Antibody Fv variants against a Solirubrobacter RimJ/RimL family protein N-acetyltransferase

Target sequence: MPSLPIPEGLAREDVVLRRLRTRDAGPFAAAFREDPTLGVLIGADEDPTENGVRRFIARQPGLRARGEFLGLAVTDTSRRPFLGHVMLHTIAWRHKRAEVGYWLVPAARGHRVGHTAVSLLVDWAFATLELDRIEITTTPDNAPARALAHSLGFEQEGVMVSRNLERGRRVDVVLLARLRK

Starting Fv, numbered sequentially along each chain: VH: EVQLQESGPSLVKPSQTLSLTCSVTGDIDEFDQFSWIRKFPGNKLEYMGYIRGNGTIRYHPSLKSRISITRDTSKNQYYLQLNSVTTEDTATYYCARNFLDYWGQGTSVTVSS VL: DIVLTQSPATLSVTPGDSVSLSCRASQSVYKLVHWYQQKSHESPRLLIKYASTLESGIPSRFSGSGSGTDFTLSINSVETEDFGMYFCQQDLQYPVTFGGGTKLEIK

Backbone model:
Amino acid sequence: MPSLPIPEGLAREDVVLRRLRTRDAGPFAAAFREDPTLGVLIGADEDPTENGVRRFIARQPGLRARGEFLGLAVTDTSRRPFLGHVMLHTIAWRHKRAEVGYWLVPAARGHRVGHTAVSLLVDWAFATLELDRIEITTTPDNAPARALAHSLGFEQEGVMVSRNLERGRRVDVVLLARLRK
Amino acid sequence: EVQLQESGPSLVKPSQTLSLTCSVTGDIDEFDQFSWIRKFPGNKLEYMGYIRGNGTIRYHPSLKSRISITRDTSKNQYYLQLNSVTTEDTATYYCARNFLDYWGQGTSVTVSS
Amino acid sequence: DIVLTQSPATLSVTPGDSVSLSCRASQSVYKLVHWYQQKSHESPRLLIKYASTLESGIPSRFSGSGSGTDFTLSINSVETEDFGMYFCQQDLQYPVTFGGGTKLEIK
Repeated sequence: MPSLPIPEGLAREDVVLRRLRTRDAGPFAAAFREDPTLGVLIGADEDPTENGVRRFIARQPGLRARGEFLGLAVTDTSRRPFLGHVMLHTIAWRHKRAEVGYWLVPAARGHRVGHTAVSLLVDWAFATLELDRIEITTTPDNAPARALAHSLGFEQEGVMVSRNLERGRRVDVVLLARLRK
Repeated sequence: EVQLQESGPSLVKPSQTLSLTCSVTGDIDEFDQFSWIRKFPGNKLEYMGYIRGNGTIRYHPSLKSRISITRDTSKNQYYLQLNSVTTEDTATYYCARNFLDYWGQGTSVTVSS
Repeated sequence: DIVLTQSPATLSVTPGDSVSLSCRASQSVYKLVHWYQQKSHESPRLLIKYASTLESGIPSRFSGSGSGTDFTLSINSVETEDFGMYFCQQDLQYPVTFGGGTKLEIK
């Protein structure tokens, strides 16, 4: 399995992507307390605790080394605040395919931050990892995520019935995809 | 601000090809989607297919053998061709952007001898 | 394809009446239903998106509700400008589909 490098210099329109840092654990966990719907929208089994996020951050070098997961903090040009999380996951190297996901802290929403952050990672993944296909999956009623995927050139391919088990329930999942030019 | 306007013949004979143009003014993103929809006599609406600014195309399966949607990016024009028309293709034809939140004014087409 | 069934086909009312128009989907479409108004000689106009969200510029007498398979467009105190056709549309699956419409007409 190829390792995943940390992307260098991913920035545009005052949006910067950087590696997750231990100091992000507080604001990462706080976002789920500030918006109780967030965990449901992103399909989390439970809301993360600050200690849980610290452990998640500590695992990142190993996950990258194994080519399993690339998680980045969304931040501004100062690189200090945690504005959200963008990730490449569910990576199938044999098929040159991966999924991208994202979420933003409540205060960062509505300013094109999500659009720019996802665009940066997707473009980098196509160019640097030579992926042929990148997917976004989301719940059918997540209108913001579906609109963002559309604006980034993703095409809806279908609804996967009963795809996931989330918080004790079977849920349907919308599949959107973008192919390498 | 984006504006859409359909144009083309109002009368086409059976077995001919219907050709329509959607003229778009304003800034176009390469991922903007332009759809063709038609409304039959009796008020039935049918989604026909779309093209994006980057050329990505998707057709309604029932029309796949007869339909072609193309573009000329230098003119910001999007074209519908429907081959081998019959009187059942008589309809008002619309183009619409993205999530169908804005529609052109439509162009009425009659297929008749 | 997901079939949307609108009822009634025609609804005759006097201005000032309050009305409800029904849209039923052949399978769950969650809240991914949009409502359009089309007056004579005009293009469809988006009224309600995602079952219940009022589009900007649409009068507050319009409202939408429902999820799953059953959806309702409500007009509180119909005005003379409201007469025309009303269509629901599902946005869950390609190809998107429309209901057969409800004609709202003056009694």

All structures, and all verdicts on whether a mutation strengthened, weakened or maintained binding, came from computation rather than measurement.

The first variant carried VL L92I in CDR-L3. Leu92 had packed against target Val159 and made a backbone hydrogen bond to Gln156. The mutation was predicted to boost binding, and this variant became the current lead. Ile92 kept both contacts, while neighboring VL Asp91 gained a salt bridge with target Arg146. The β-branched side chain may have settled the loop in a better position.

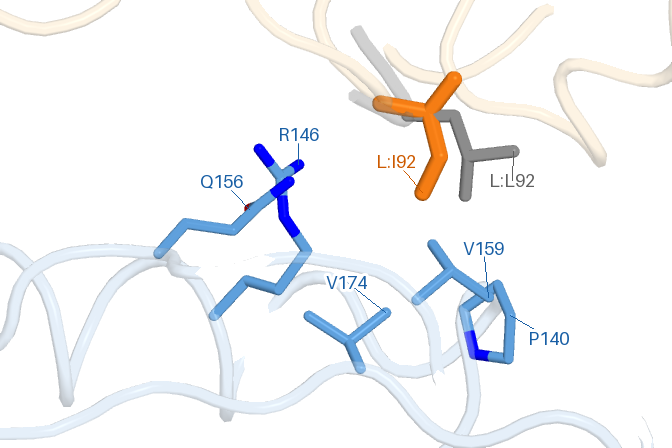
VL L92I with target Pro140, Arg146, Gln156, Val159 and Val174; the old side chain is gray, the new one orange and the target blue. In every panel, a dashed line is a polar contact in that particular model; a bond that most other predictions lack is treated as absent in the text.

VL K31Y in CDR-L1 was paired with VL Q93I in CDR-L3. Lys31 had only grazed target Asp141, and Gln93 had grazed Gln156. The pair was computed to be highly unfavorable. No reliable binding pose emerged. Losing such light contacts hardly explained this, and the two effects could not be separated.

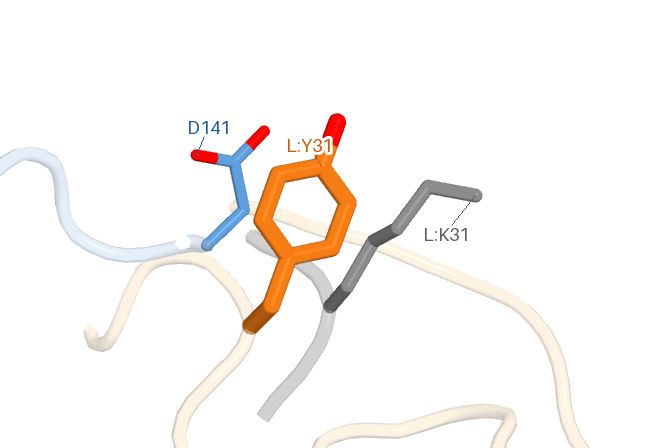
VL K31Y beside target Asp141.

VH Y50F removed the hydroxyl from a CDR-H2 tyrosine that hydrogen-bonded to Glu155, on a target strand. The variant was predicted to bind far more weakly. It could not be placed on the target with confidence, suggesting that the hydroxyl's bond to the carboxylate was an important anchor.

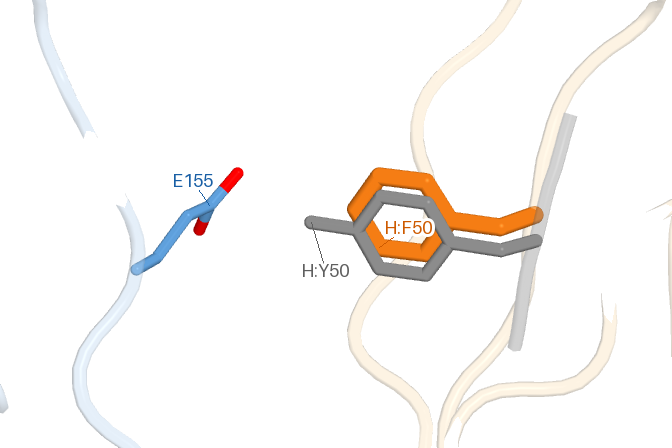
VH Y50F beside target Glu155.

VL Y30F made the same substitution in CDR-L1, where Tyr30 lay against target Pro140, Val159 and Asp172 and hydrogen-bonded to Asp172. This was expected to reduce affinity sharply. The modelled complex was uncertain, plausibly because phenylalanine offered the aspartate no donor.

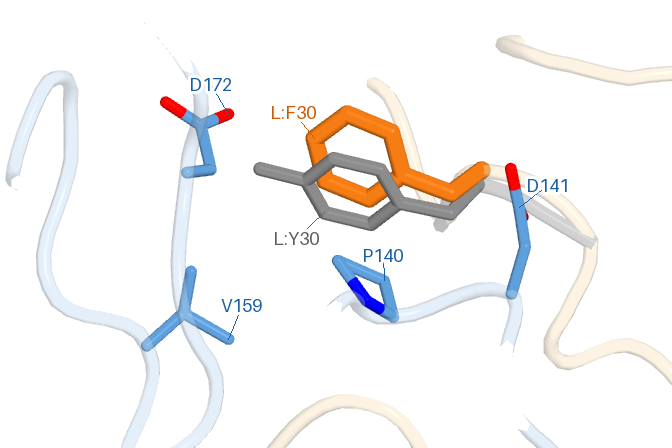
VL Y30F overlaid on the earlier design's pose, with target Pro140, Asp141, Val159 and Asp172.

Next, VL Y50Q in CDR-L2 was combined with VL Q93I. Tyr50 had rested on Ala143 in a target helix, and Gln93 had brushed Gln156. Together they were predicted to be helpful, and both were carried forward. Gln50 still touched Ala143, whereas Ile93 had no persistent target contact. The contacts did not explain the gain, and neither mutation could be credited alone. Since Ile93 was tolerated here, K31Y became the likelier source of the earlier pair's setback.

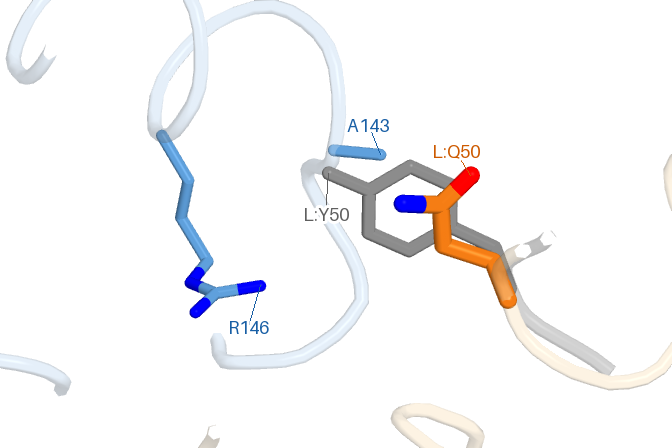
VL Y50Q with target Ala143 and Arg146.

VL Y30F was tried again on the new lead, in which Tyr30 still packed on target Pro140, Val159 and Asp172 and bonded to Asp172. It was predicted to diminish binding. This time the model showed Phe30 keeping the packing but losing the hydrogen bond, which pointed more directly to the value of the hydroxyl.

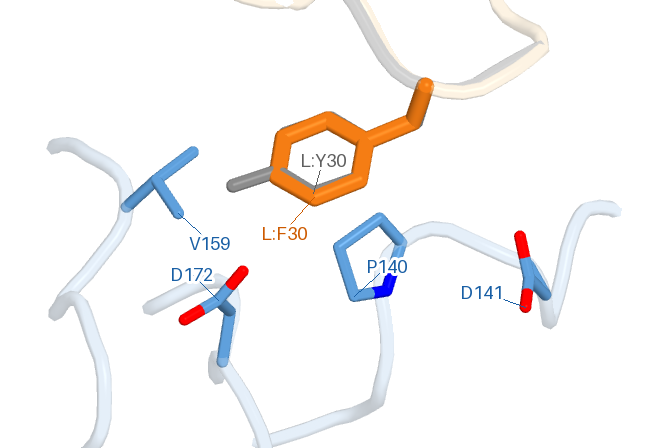
VL Y30F with target Pro140, Asp141, Val159 and Asp172.

VL L32V shortened a CDR-L1 side chain that leaned on Arg146 of the target helix. The mutation was expected to enhance affinity and joined the current lead. Val32 still met Arg146, and VL Gln50 now hydrogen-bonded to that arginine. VL Ile92 also gained packing on target Pro140, and VH Arg52 on His150. The smaller residue probably let its neighbors approach more closely.

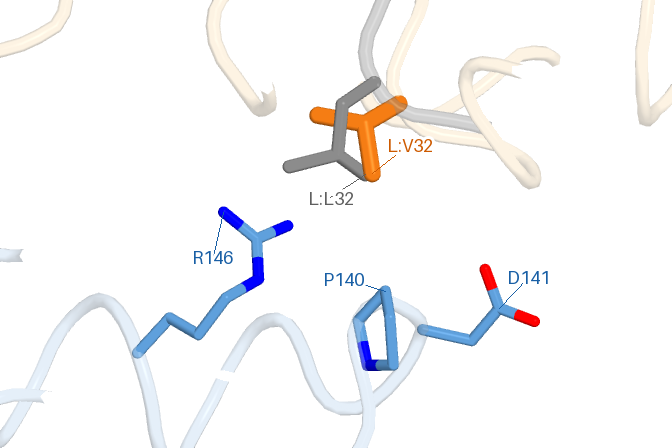
VL L32V with target Pro140, Asp141 and Arg146.

VL K31N replaced a lysine that by now packed against Asp141, in a target loop, and made a backbone hydrogen bond to it. The mutation was predicted to be harmless but no improvement, so Lys31 stayed. Asn31 kept the packing without the bond, and VH Tyr50 gained packing on target Glu155. A positive charge here appeared dispensable.

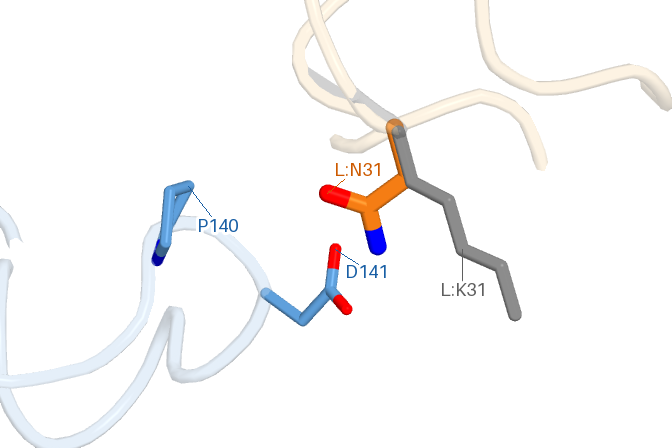
VL K31N with target Pro140 and Asp141.

VH F31R in CDR-H1 was introduced together with VL Y30M. Phe31 had covered target Ser151, Leu152 and Gly153, at the helix end, plus Arg178, while Tyr30 had held the Pro140, Val159 and Asp172 patch. The combination was predicted to be very harmful. It yielded no dependable pose. The new arginine may have been repelled by Arg178, and methionine could not replace the hydroxyl's bond to Asp172, but either mutation could have been responsible.

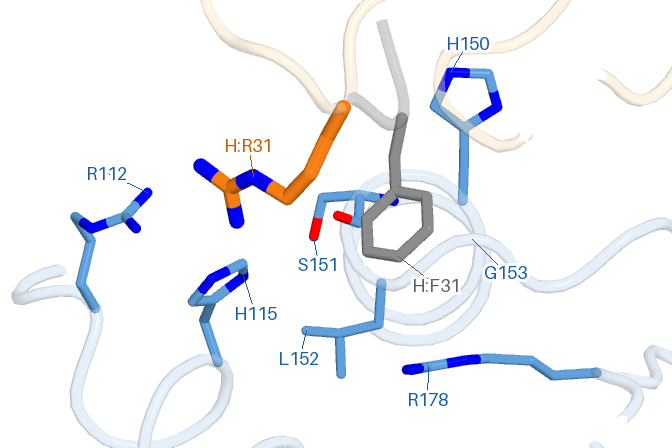
VH F31R overlaid on the earlier design's pose, with nearby target residues including His150, Ser151, Leu152, Gly153 and Arg178.

VL Y30E put a carboxylate in place of the ring that contacted target Pro140, Val159 and Asp172. It was computed to be strongly unfavorable. No convincing complex formed in the model. Glutamate likely sacrificed the ring's packing while bringing negative charge close to Asp172.

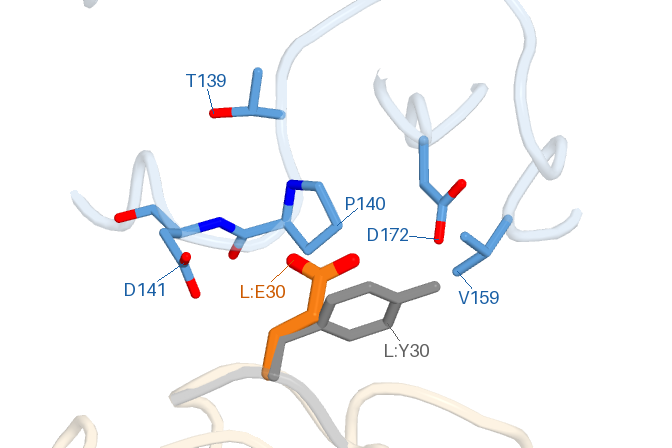
VL Y30E overlaid on the earlier design's pose, with target Thr139, Pro140, Asp141, Val159 and Asp172.

VL Y30S offered the same three target residues a hydroxyl on a much shorter side chain. This variant was predicted to bind more weakly than the current lead. Ser30 reached only Pro140. VL Val32 picked up contact with that proline, but VH Arg52 lost its packing on target Gly153. The hydroxyl apparently needed tyrosine's length to reach Asp172.

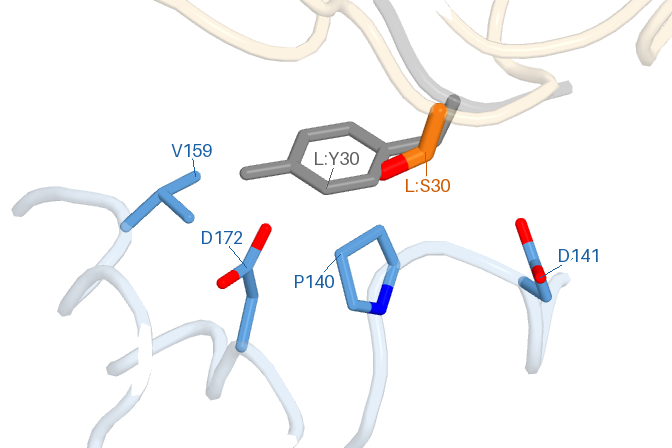
VL Y30S with target Pro140, Asp141, Val159 and Asp172.

VL I92V trimmed a methyl group from Ile92, which packed on target Pro140, Arg146 and Val159 and bonded through its backbone to Gln156. Predicted binding was essentially unchanged, and Ile92 was retained. Val92 kept only the backbone bond, and VL Val32 and Gln50 lost their contacts with Arg146. The contacts did not explain why this cost so little, though valine shares isoleucine's β-branch and may have preserved the loop's shape.

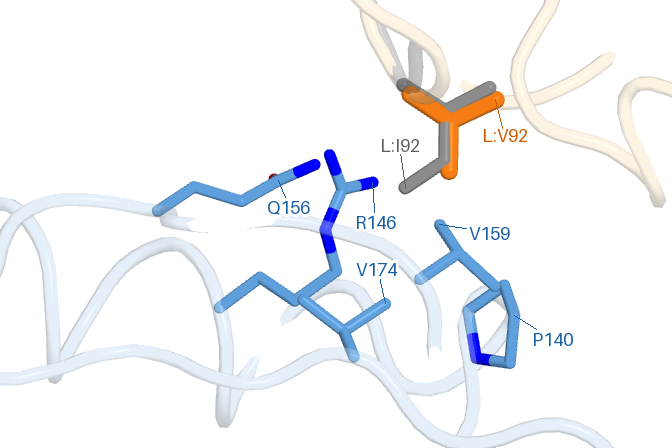
VL I92V with target Pro140, Arg146, Gln156, Val159 and Val174.

VL Y30I placed a branched hydrocarbon where tyrosine spanned target Pro140, Val159 and Asp172. It was predicted to diminish binding greatly. Ile30 touched only Pro140, VL Lys31 lost both its contacts with Asp141, and the bond from VL Gln50 to Arg146 disappeared. Besides lacking reach and a donor, isoleucine may have disturbed CDR-L1, which could explain why it fared worse than serine.

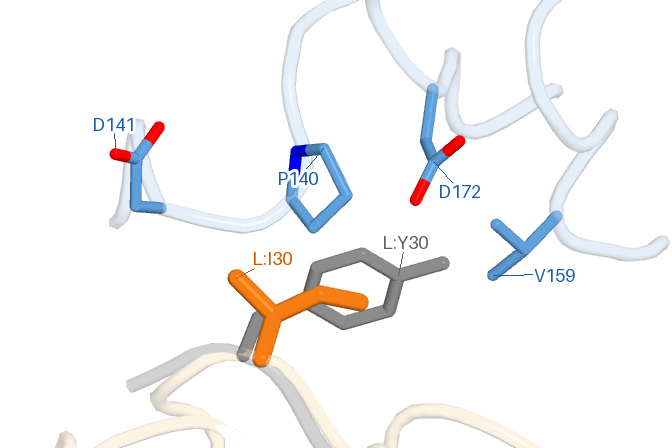
VL Y30I with target Pro140, Asp141, Val159 and Asp172.

VL I92M lengthened the residue that contacted target Pro140, Arg146, Gln156 and Val159. The mutation was expected to reduce affinity. Met92 kept all those contacts and reached Val174 too, but VL Lys31 lost its backbone bond to Asp141 and VL Val32 came off Arg146. The longer, flexible chain perhaps gained its extra contact at the expense of CDR-L1's fit.

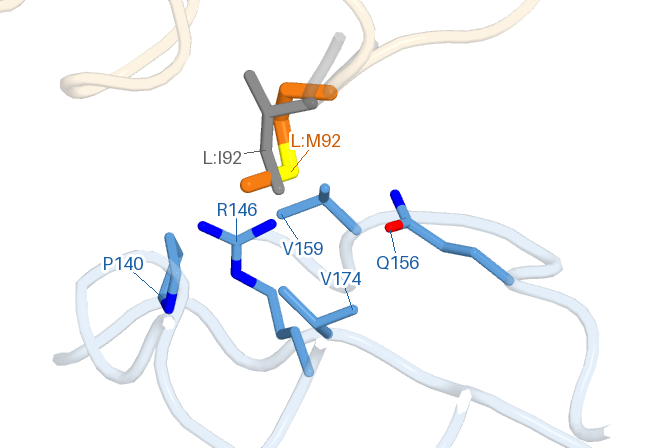
VL I92M with target Pro140, Arg146, Gln156, Val159 and Val174.

VL V32N made the small residue against target Arg146 polar. It was computed to be neutral, and the current lead kept Val32. Asn32 hydrogen-bonded to Arg146 and the Pro140 backbone, while VL Gln50 lost its own bond to Arg146. The new bonds seemed roughly to offset the lost interactions.

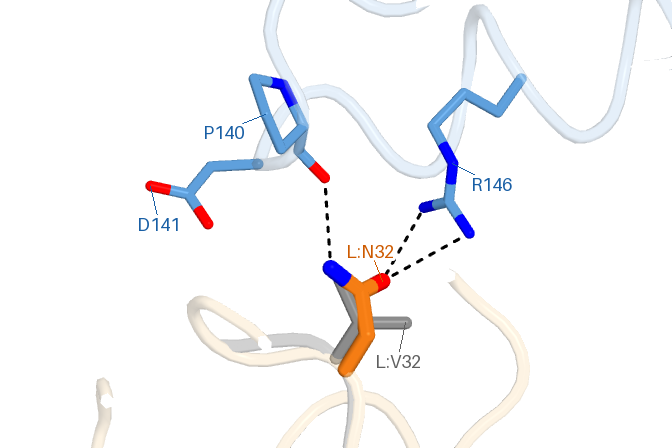
VL V32N with target Pro140, Asp141 and Arg146.

VH F31I was combined with VL I92V. Phe31 had packed on target Ser151, Leu152, Gly153 and Arg178, and Ile92 on Pro140, Arg146 and Val159. The pair was predicted to be harmful. Ile31 touched only Ser151, and Val92 kept just its backbone bond to Gln156. VL Tyr94 gained packing on Gln156, while VL Gln50 lost its bond to Arg146. Because I92V alone had been neutral, losing the broad phenylalanine ring was the likely cause.

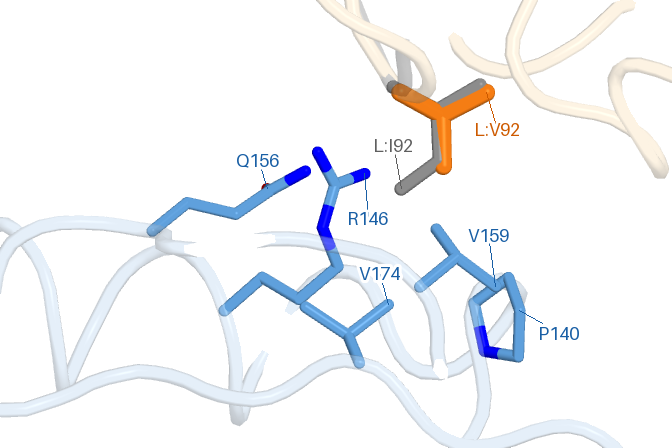
VL I92V with target Pro140, Arg146, Gln156, Val159 and Val174.

The best design overall carried VL L32V, Y50Q, L92I and Q93I with an unchanged VH. It had a confidently modelled interface and was predicted to bind far more tightly than the starting Fv.

Its sequence: VH: EVQLQESGPSLVKPSQTLSLTCSVTGDIDEFDQFSWIRKFPGNKLEYMGYIRGNGTIRYHPSLKSRISITRDTSKNQYYLQLNSVTTEDTATYYCARNFLDYWGQGTSVTVSS VL: DIVLTQSPATLSVTPGDSVSLSCRASQSVYKVVHWYQQKSHESPRLLIKQASTLESGIPSRFSGSGSGTDFTLSINSVETEDFGMYFCQQDIIYPVTFGGGTKLEIK

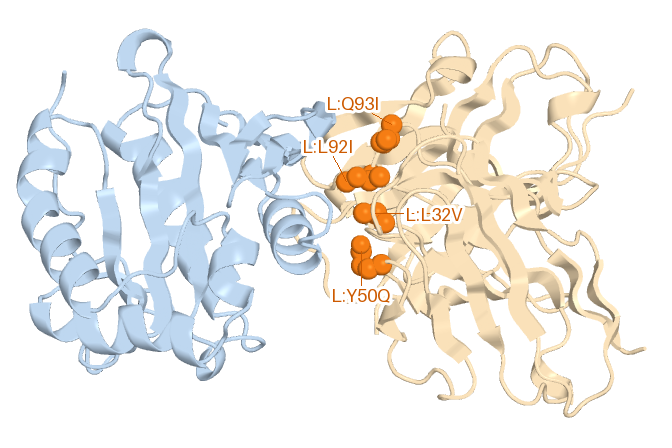
The whole final complex, with the target pale blue, the Fv pale orange and side chains differing from the start as orange spheres.

Against this target, the predictions favored tyrosines whose hydroxyls reached two acidic residues: VH Tyr50 for Glu155, and VL Tyr30 for Asp172, with its ring on Pro140 and Val159. They also appeared to favor an aromatic at VH 31, across the target helix end and Arg178. VH Arg52 bonded to target His150 and the Phe154 backbone and formed a salt bridge with Glu155, VH Arg58 bonded to the Gln156 backbone, and VH Asn98 and Phe99 engaged His150, though none of these binder positions was varied.

Around target Pro140 and Arg146, the predictions preferred compact side chains: valine or asparagine at VL 32, and isoleucine or valine at VL 92. Glutamine at VL 50 could bond to Arg146, although its benefit was never separated from that of Ile93, and VL 31 accepted lysine or asparagine. The predictions argued against removing either anchoring hydroxyl, putting short or acidic residues at VL 30, or extending VL 92 to methionine. Less certainly, they disfavored tyrosine at VL 31 and arginine or isoleucine at VH 31.